Scientist: How does a nanobody grip a site that mixes aromatic rings, glycine-rich loops and charges of both signs? The target is a Microbacteriaceae Activator of Hsp90 ATPase homologue 1/2-like C-terminal domain-containing protein.

Target sequence: MLVTASPEHAFALFTERIGDWWPLARFGVFGDGTVAFEERLIVERSGDRESVWGEVTSWEPPGALGFTWHPGYGSGHATDVRVTFEAAGEQTLVTLVHSGWERMTDPQAARREYGNGWPAVLAGFAALAMSS

Starting nanobody: QVQLQESGGGSVQAGGSLRLSCVASGSTSSIRVTDWYRQAPGKQRELVAGILGDGSTSYGDFVKGRFTISRDNAKNTVYLQMDSLKPEDTAVYYCAARAAFPGDGALDYWGHGTQVTVSS

Here is the predicted structure of the unmutated complex.
């Protein structure tokens, strides 16, 4: 996806502002709290409860970010997400690659669900990037 | 779709124990968290305990170690072991599950509830 922001700004919005653009009510484990990058973890919190969605595997600002992905289930079935931020003139090309589907209990169902889910989630990111 | 059925409620004297069961059927592999809630007459519904797909658990402050949530994946059942029961634990206890994430499915499912009555 292309966003009207520098790679530095897009990276910061993706990471530091994840709680502002992630649609938790629909796409959260608890759905009614907050989500943030905390140290090397992505953490959803609801009251005293927490769910670790993933662990950071690479942190290369402004151009790349990698993390494991296991929201609401054990890391033994974790998949991998890589996000890249490449300058494209005055815009940034943001690319998300989700891999490791073979580690899930039903890889084909998971790919279909995320094929619908990622565009919906990233629409919030794109909207924030356009308004910032 | 997920259906939840509670059982194990009933009447018990203060200091007694009960074990509630919540049996899930349908698309149970999509469940990310299962919770027990309770609601007494004239009170707001409150979280009693929760268990995530990774096995981590949480409890309401009023539980104070008296209750234990657990799961048997082979039976698709979540249990609430309630020990040292008090009259103030009298309520309808509900099982709830949040299933779809990420994706386009329904998000929250509720059982019909089971009555727990603790007499002094």
């Amino acid at each position: 996806m292309l966003v009207t922001a520098s790679p530095e700004h897009a990276f910061a919005l993706f990471t530091e502002r994840i709680g502002d653009w992630w649609p938790l009510a629909r796409f959260g484990v608890f759905g009614d709290g907050t989500v943030a990058f905390e140290e090397r973890l992505i953490v959803e919190r609801s009251g005293d409860r927490e769910s670790v969605w993933g662990e950071v595997t690479s942190w290369e600002p402004p151009g790349a970010l990698g993390f494991t992905w296991h929201p609401g289930y054990g890391s033994g079935h974790a998949t991998d997400v890589r996000v890249t931020f490449e300058a494209a003139g005055e815009q940034t090309l943001v690319t998300l690659v989700h891999s490791g589907w073979e580690r899930m209990t039903d890889p084909q169902a998971a790919r279909r669900e995320y094929g619908n889910g990622w565009p919906a989630v990233l629409a919030g990111f794109a909207a924030l990037a356009m308004s910032s | 779709q997920v259906q939840l059925q509670e059982s194990g409620g009933g009447s018990v004297q203060a200091g007694g124990s009960l074990r509630l069961s919540c049996v899930a059927s349908g698309s149970t592999s999509s469940i990310r968290v299962t919770d027990w809630y309770r609601q007494a007459p004239g009170k707001q519904r409150e979280l009693v305990a929760g268990i995530l797909g990774d096995g981590s658990t949480s409890y309401g402050d009023f539980v104070k170690g008296r209750f234990t949530i657990s799961r048997d994946n082979a039976k698709n059942t979540v249990y609430l072991q309630m020990d040292s029961l008090k009259p103030e634990d009298t309520a309808v206890y509900y099982c709830a599950a949040r299933a779809a994430f990420p994706g386009d499915g329904a998000l929250d499912y509720w059982g019909h509830g089971t009555q727990v009555t603790v007499s002094s």

Colleague: Rings invite nonpolar packing, while exposed backbone and charges need polar partners. All structures and binding effects here are computed, with no experimental test. Numbering is sequential along each chain, and each mutant is compared with the template, the best design so far.

Scientist: What about P102I/L107P in the binder's CDR3? Pro102 rests against target Phe27 and Tyr114, while Leu107 has no consistent contact.

Colleague: The mutant is predicted to bind much worse. No reliable pose emerges. Moving a proline may reshape the loop, but the edits can't be separated.

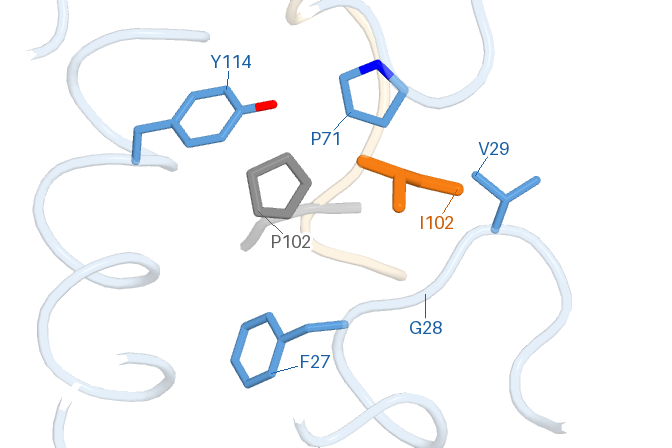
P102I near target Phe27 and Tyr114, with the old side chain gray, the new one orange and target residues blue. Only one of the repeated predictions is pictured each time, with dashes for its possible hydrogen bonds; some don't hold up in repeat predictions, and the text doesn't count them.

Scientist: And D54G/R98T? In CDR2, Asp54 touches target Tyr73. In CDR3, Arg98 hydrogen-bonds to the backbone of target Ala25, Gly28 and Val29 and leans on Phe30.

Colleague: The pair is computed to be very unfavorable. Its placement is uncertain. Threonine probably can't span those backbone groups, though Gly54 may contribute.

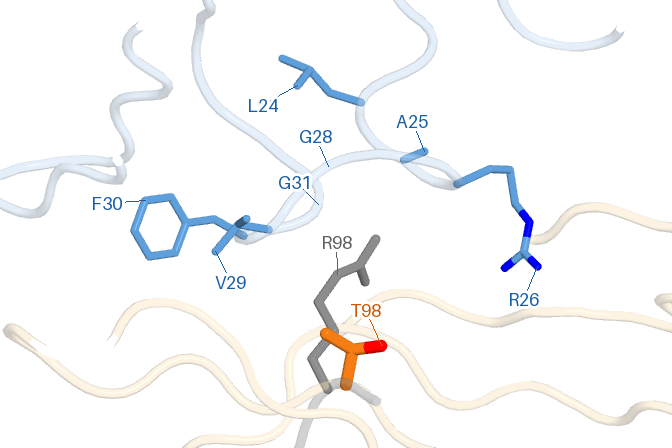
R98T beside target Ala25, Gly28, Val29 and Phe30.

Scientist: Take G50Y in CDR2, where the glycine grazes target Arg49.

Colleague: The modelled interface deteriorates sharply. Without a dependable pose, crowding by the ring is only a guess.

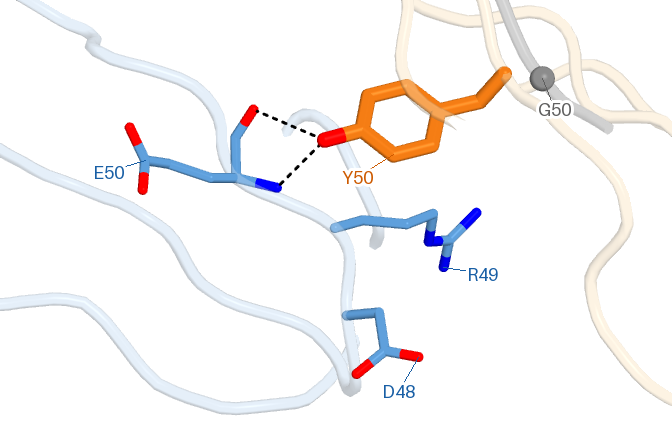
G50Y with target Asp48, Arg49 and Glu50.

Scientist: What does P102K do alone, replacing the proline against target Phe27 and Tyr114?

Colleague: It is predicted to bind worse. The pose is unresolved, but a flexible, charged chain may suit those rings less than compact proline.

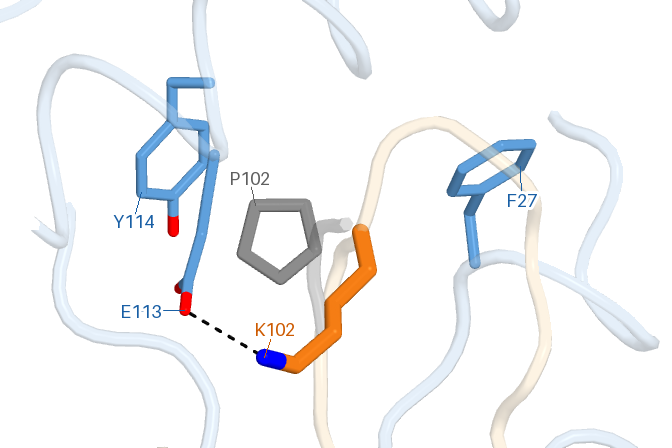
P102K among target Phe27, Glu113 and Tyr114.

Scientist: How about A100L? That CDR3 alanine has no lasting target contact.

Colleague: The modelled interface improves greatly. Leu100 reaches target Phe27, plausibly burying more nonpolar surface. Binder Val33 and Arg98 gain contacts with target Phe30 and its backbone, respectively, and Pro102 meets target Glu113. Binder Phe101 leaves target Trp22 and Phe27, and binder Asp61 no longer sits near like-charged target Asp48. This becomes the template.

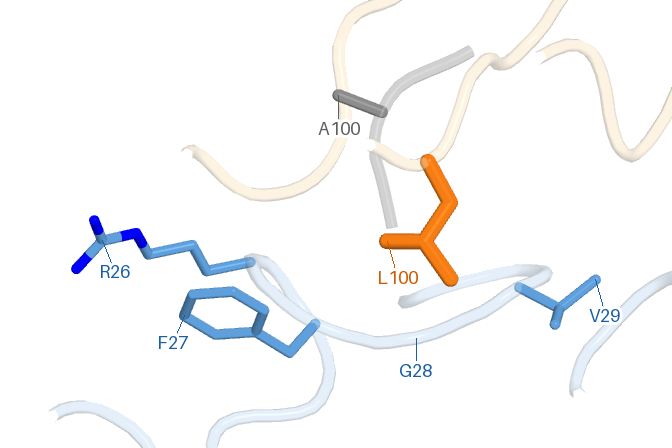
A100L beside target Phe27 and Gly28.

Scientist: Then V33I/G105N? Val33 in CDR1 lies against target Phe30, and Gly105 in CDR3 skims target Arg26 and Phe27.

Colleague: That mutant is predicted to bind far worse. Ile33 keeps Phe30 and Asn105 hydrogen-bonds to Arg26, but three hydrogen bonds involving backbone disappear: binder Arg98, Gly103 and Asp104 to target Phe30, Glu113 and Arg26, respectively. Those losses probably outweigh the gain.

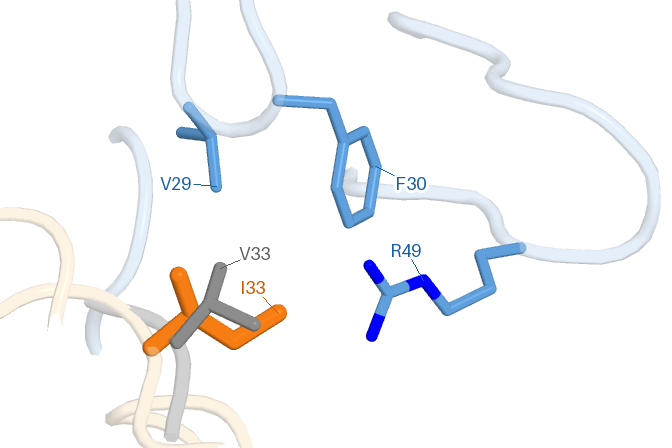
V33I near target Val29, Phe30 and Arg49.

Scientist: What does G50Y do in this template, where Gly50 still just brushes target Arg49?

Colleague: It is computed to be strongly unfavorable. Yet Tyr50 sits against Arg49 and hydrogen-bonds to the backbone of target Glu50. These added contacts don't explain the result.

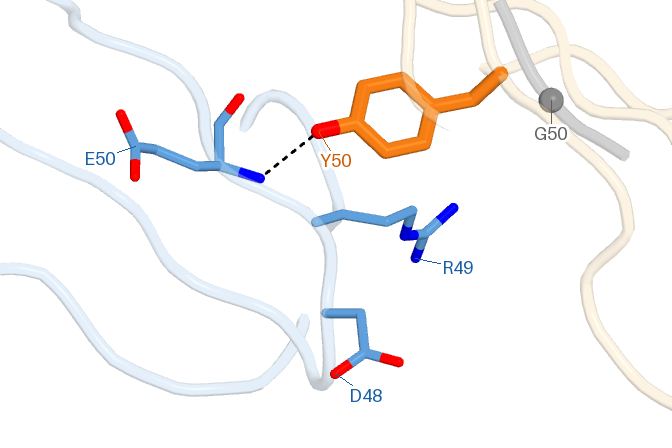
G50Y alongside target Arg49 and Glu50.

Scientist: Consider D35E/L100Y. Binder Asp35 forms a salt bridge with target Arg49, and Leu100 covers target Phe27.

Colleague: Predicted binding is much worse. No trustworthy pose remains. Both side chains grow, so either might overshoot its partner.

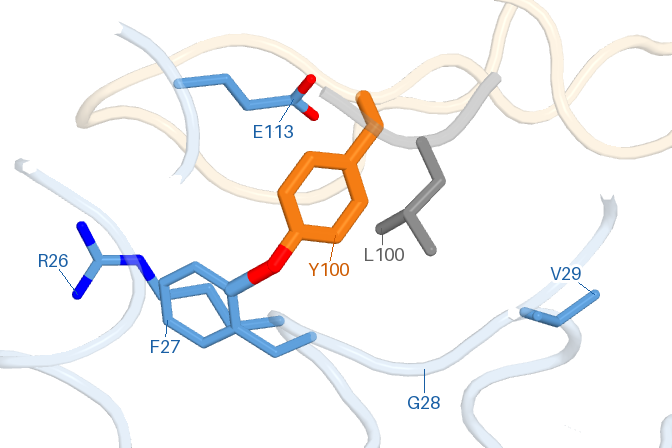
L100Y near target Arg26, Phe27 and Gly28.

Scientist: And R32V in CDR1? The arginine hydrogen-bonds to target Pro71's backbone and lies along Gly72 and Tyr73.

Colleague: Predicted binding is about the same. Val32 loses that bond but contacts target Val29, Gly72 and Tyr73. Binder Ser29 and Asp54 pick up Tyr73, while Arg98 loses its Phe30 bond. The changes may cancel, and the template keeps Arg32.

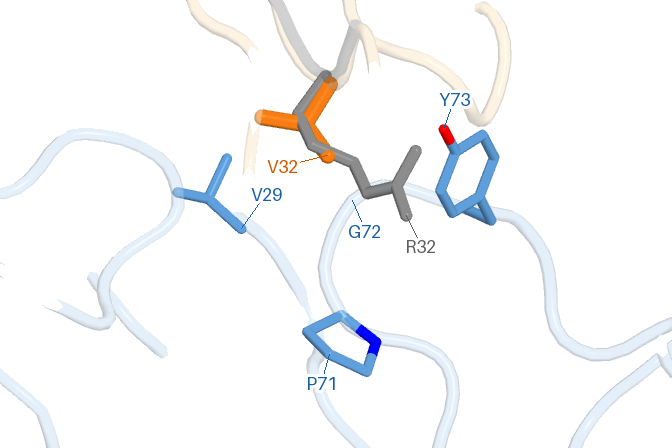
R32V with target Val29, Pro71, Gly72 and Tyr73.

Scientist: What about R98T alone? Arg98 now bonds to the backbone of target Ala25, Gly28, Val29 and Phe30.

Colleague: The modelled interface deteriorates severely. Thr98 scarcely reaches Val29, and the whole network goes. Arginine's length and multiple hydrogen-bond donors seem matched to this loop's carbonyls.

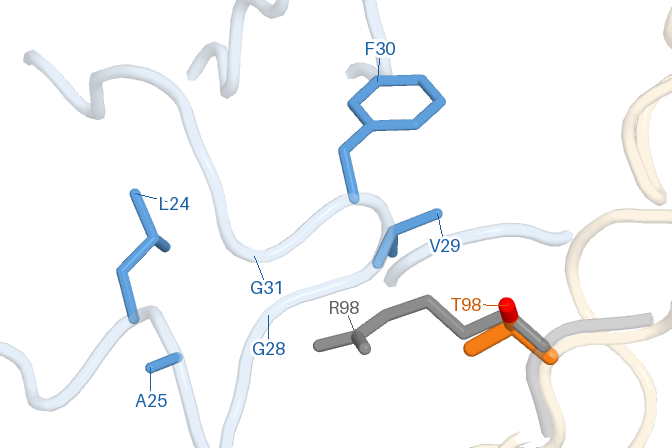
R98T facing target Ala25, Gly28, Val29 and Phe30.

Scientist: How does G105P fare, given the glycine's light contact with target Arg26 and Phe27?

Colleague: It is computed to be highly unfavorable. Pro105 presses on Arg26, but the same three hydrogen bonds vanish as with V33I/G105N. CDR3 may need glycine's small size or backbone freedom here.

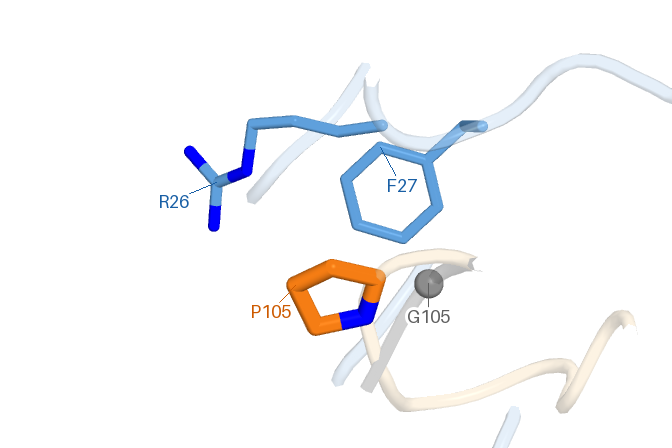
G105P next to target Arg26 and Phe27.

Scientist: And S58N/D104Y? Ser58 in CDR2 touches target Arg49. Asp104 makes a backbone hydrogen bond to target Arg26 and sits near like-charged Glu113.

Colleague: The pair is computed to be roughly neutral, so the template stays. Asn58 still touches Arg49, and Tyr104 keeps the bond while removing the charge clash. A bond made through backbone may care little about the side chain.

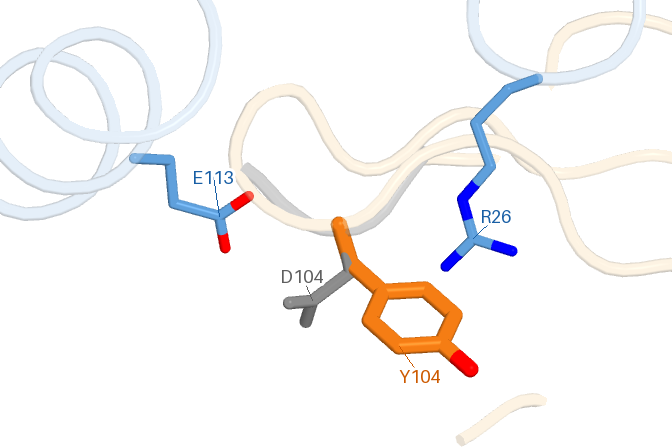
D104Y with target Arg26 and Glu113.

Scientist: Take G50L/L52V in CDR2. Gly50 grazes target Arg49, and Leu52 rests on target Phe30.

Colleague: The mutant is predicted to bind far worse. Its pose is unreliable. Bulk at 50 is suspect again, though the shorter valine could also matter.

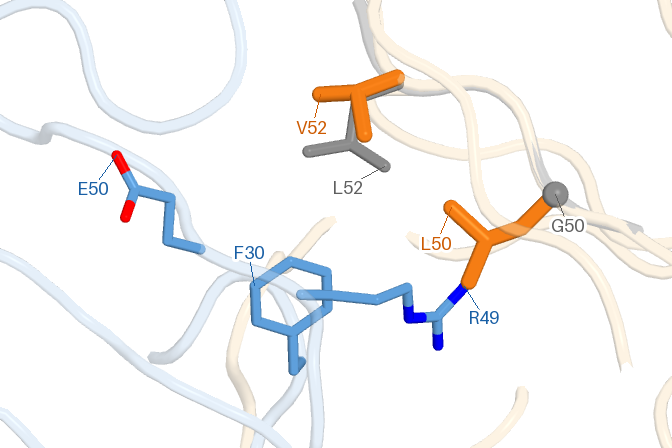
L52V and G50L laid onto the template's pose, near target Phe30, Arg49 and Glu50.

Scientist: What about L52I/L107S? Leu52 meets target Phe30, while Leu107 has no consistent partner.

Colleague: This is predicted to bind better. Ile52 stays on Phe30, and Ser107 makes no regular contact. Binder Asp54 gains target Tyr73, and Gly103 adds a backbone-to-backbone bond with target Glu113. The loops may settle more snugly, but neither edit can be credited alone. Both enter the template.

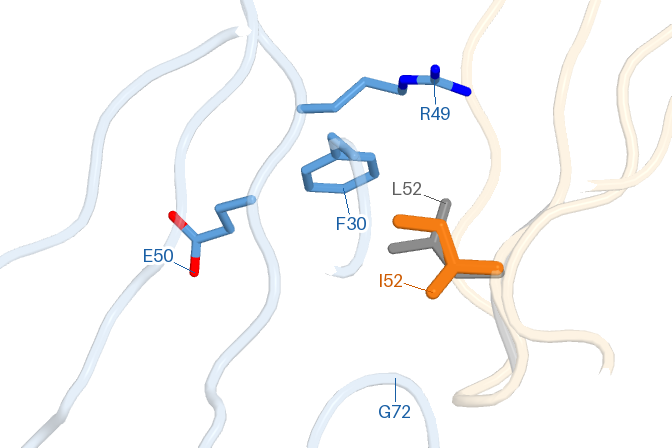
L52I near target Phe30 and Gly72.

Scientist: And G50H, at the glycine just within reach of target Arg49?

Colleague: The modelled interface deteriorates badly. His50 contacts Arg49, whose salt bridge with binder Asp35 disappears. Since tyrosine also fares poorly, this spot probably has little room for bulk.

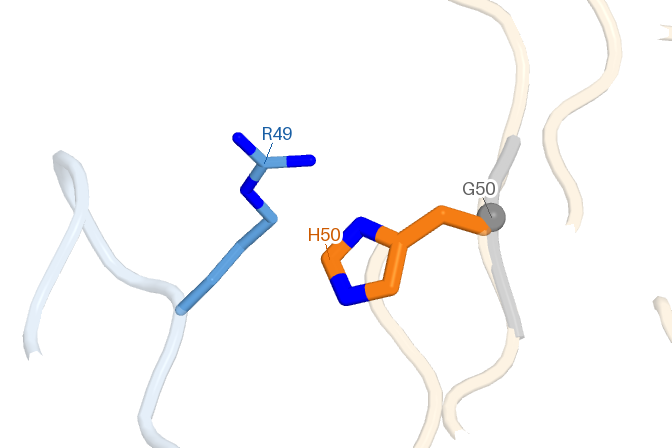
G50H beside target Arg49.

Scientist: How about F101L/G105N? In this template Phe101 only skims target Phe27 and Glu113, and Gly105 brushes target Arg26 and Phe27.

Colleague: Together they are computed to be very unfavorable. Leu101 hardly touches Glu113. Asn105 lies against Arg26 and hydrogen-bonds to it, but binder Asp104 loses its own bond there. Every replacement of Gly105 shares that loss, which suggests a cause without clearing F101L.

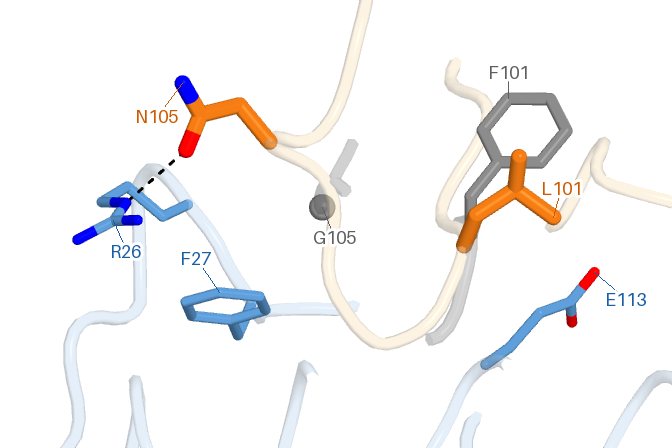
G105N and F101L with target Arg26, Phe27 and Glu113.

Scientist: Which design is best overall?

Colleague: The one carrying L52I/A100L/L107S, which is predicted to bind far better than the start and has a confidently modelled interface.

Final nanobody: QVQLQESGGGSVQAGGSLRLSCVASGSTSSIRVTDWYRQAPGKQRELVAGIIGDGSTSYGDFVKGRFTISRDNAKNTVYLQMDSLKPEDTAVYYCAARALFPGDGASDYWGHGTQVTVSS

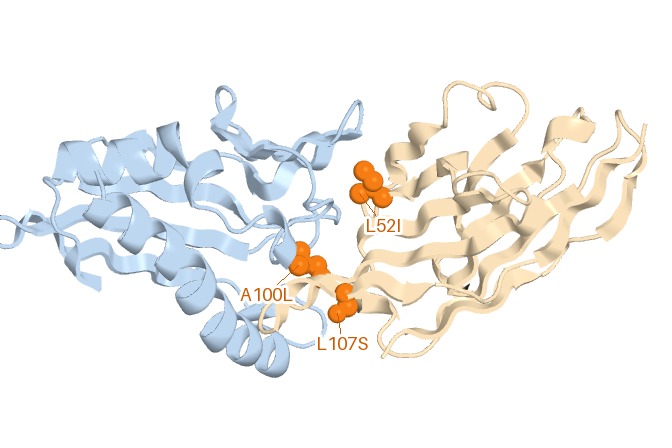
The final complex, target pale blue and binder pale orange, with side chains that differ from the start as orange spheres.

Scientist: So what does this target want from a binder?

Colleague: The predictions favor arginine at binder position 98, bonding to the backbone of target Ala25 and Gly28 through Phe30. They favor aliphatic cover for the target's rings: Leu100 on Phe27, Val33 and Ile52 on Phe30, and Pro102 on Tyr114. Binder Asp35 pairs with target Arg49, and the CDR3 backbone bonds to target Arg26 and Glu113. Positions 32, 58 and 104 appear tolerant of the replacements tried.

The predictions argue against shortening Arg98, putting lysine at 102, or replacing the glycines at 50 and 105. A new contact at either glycine can come with a much poorer modelled interface.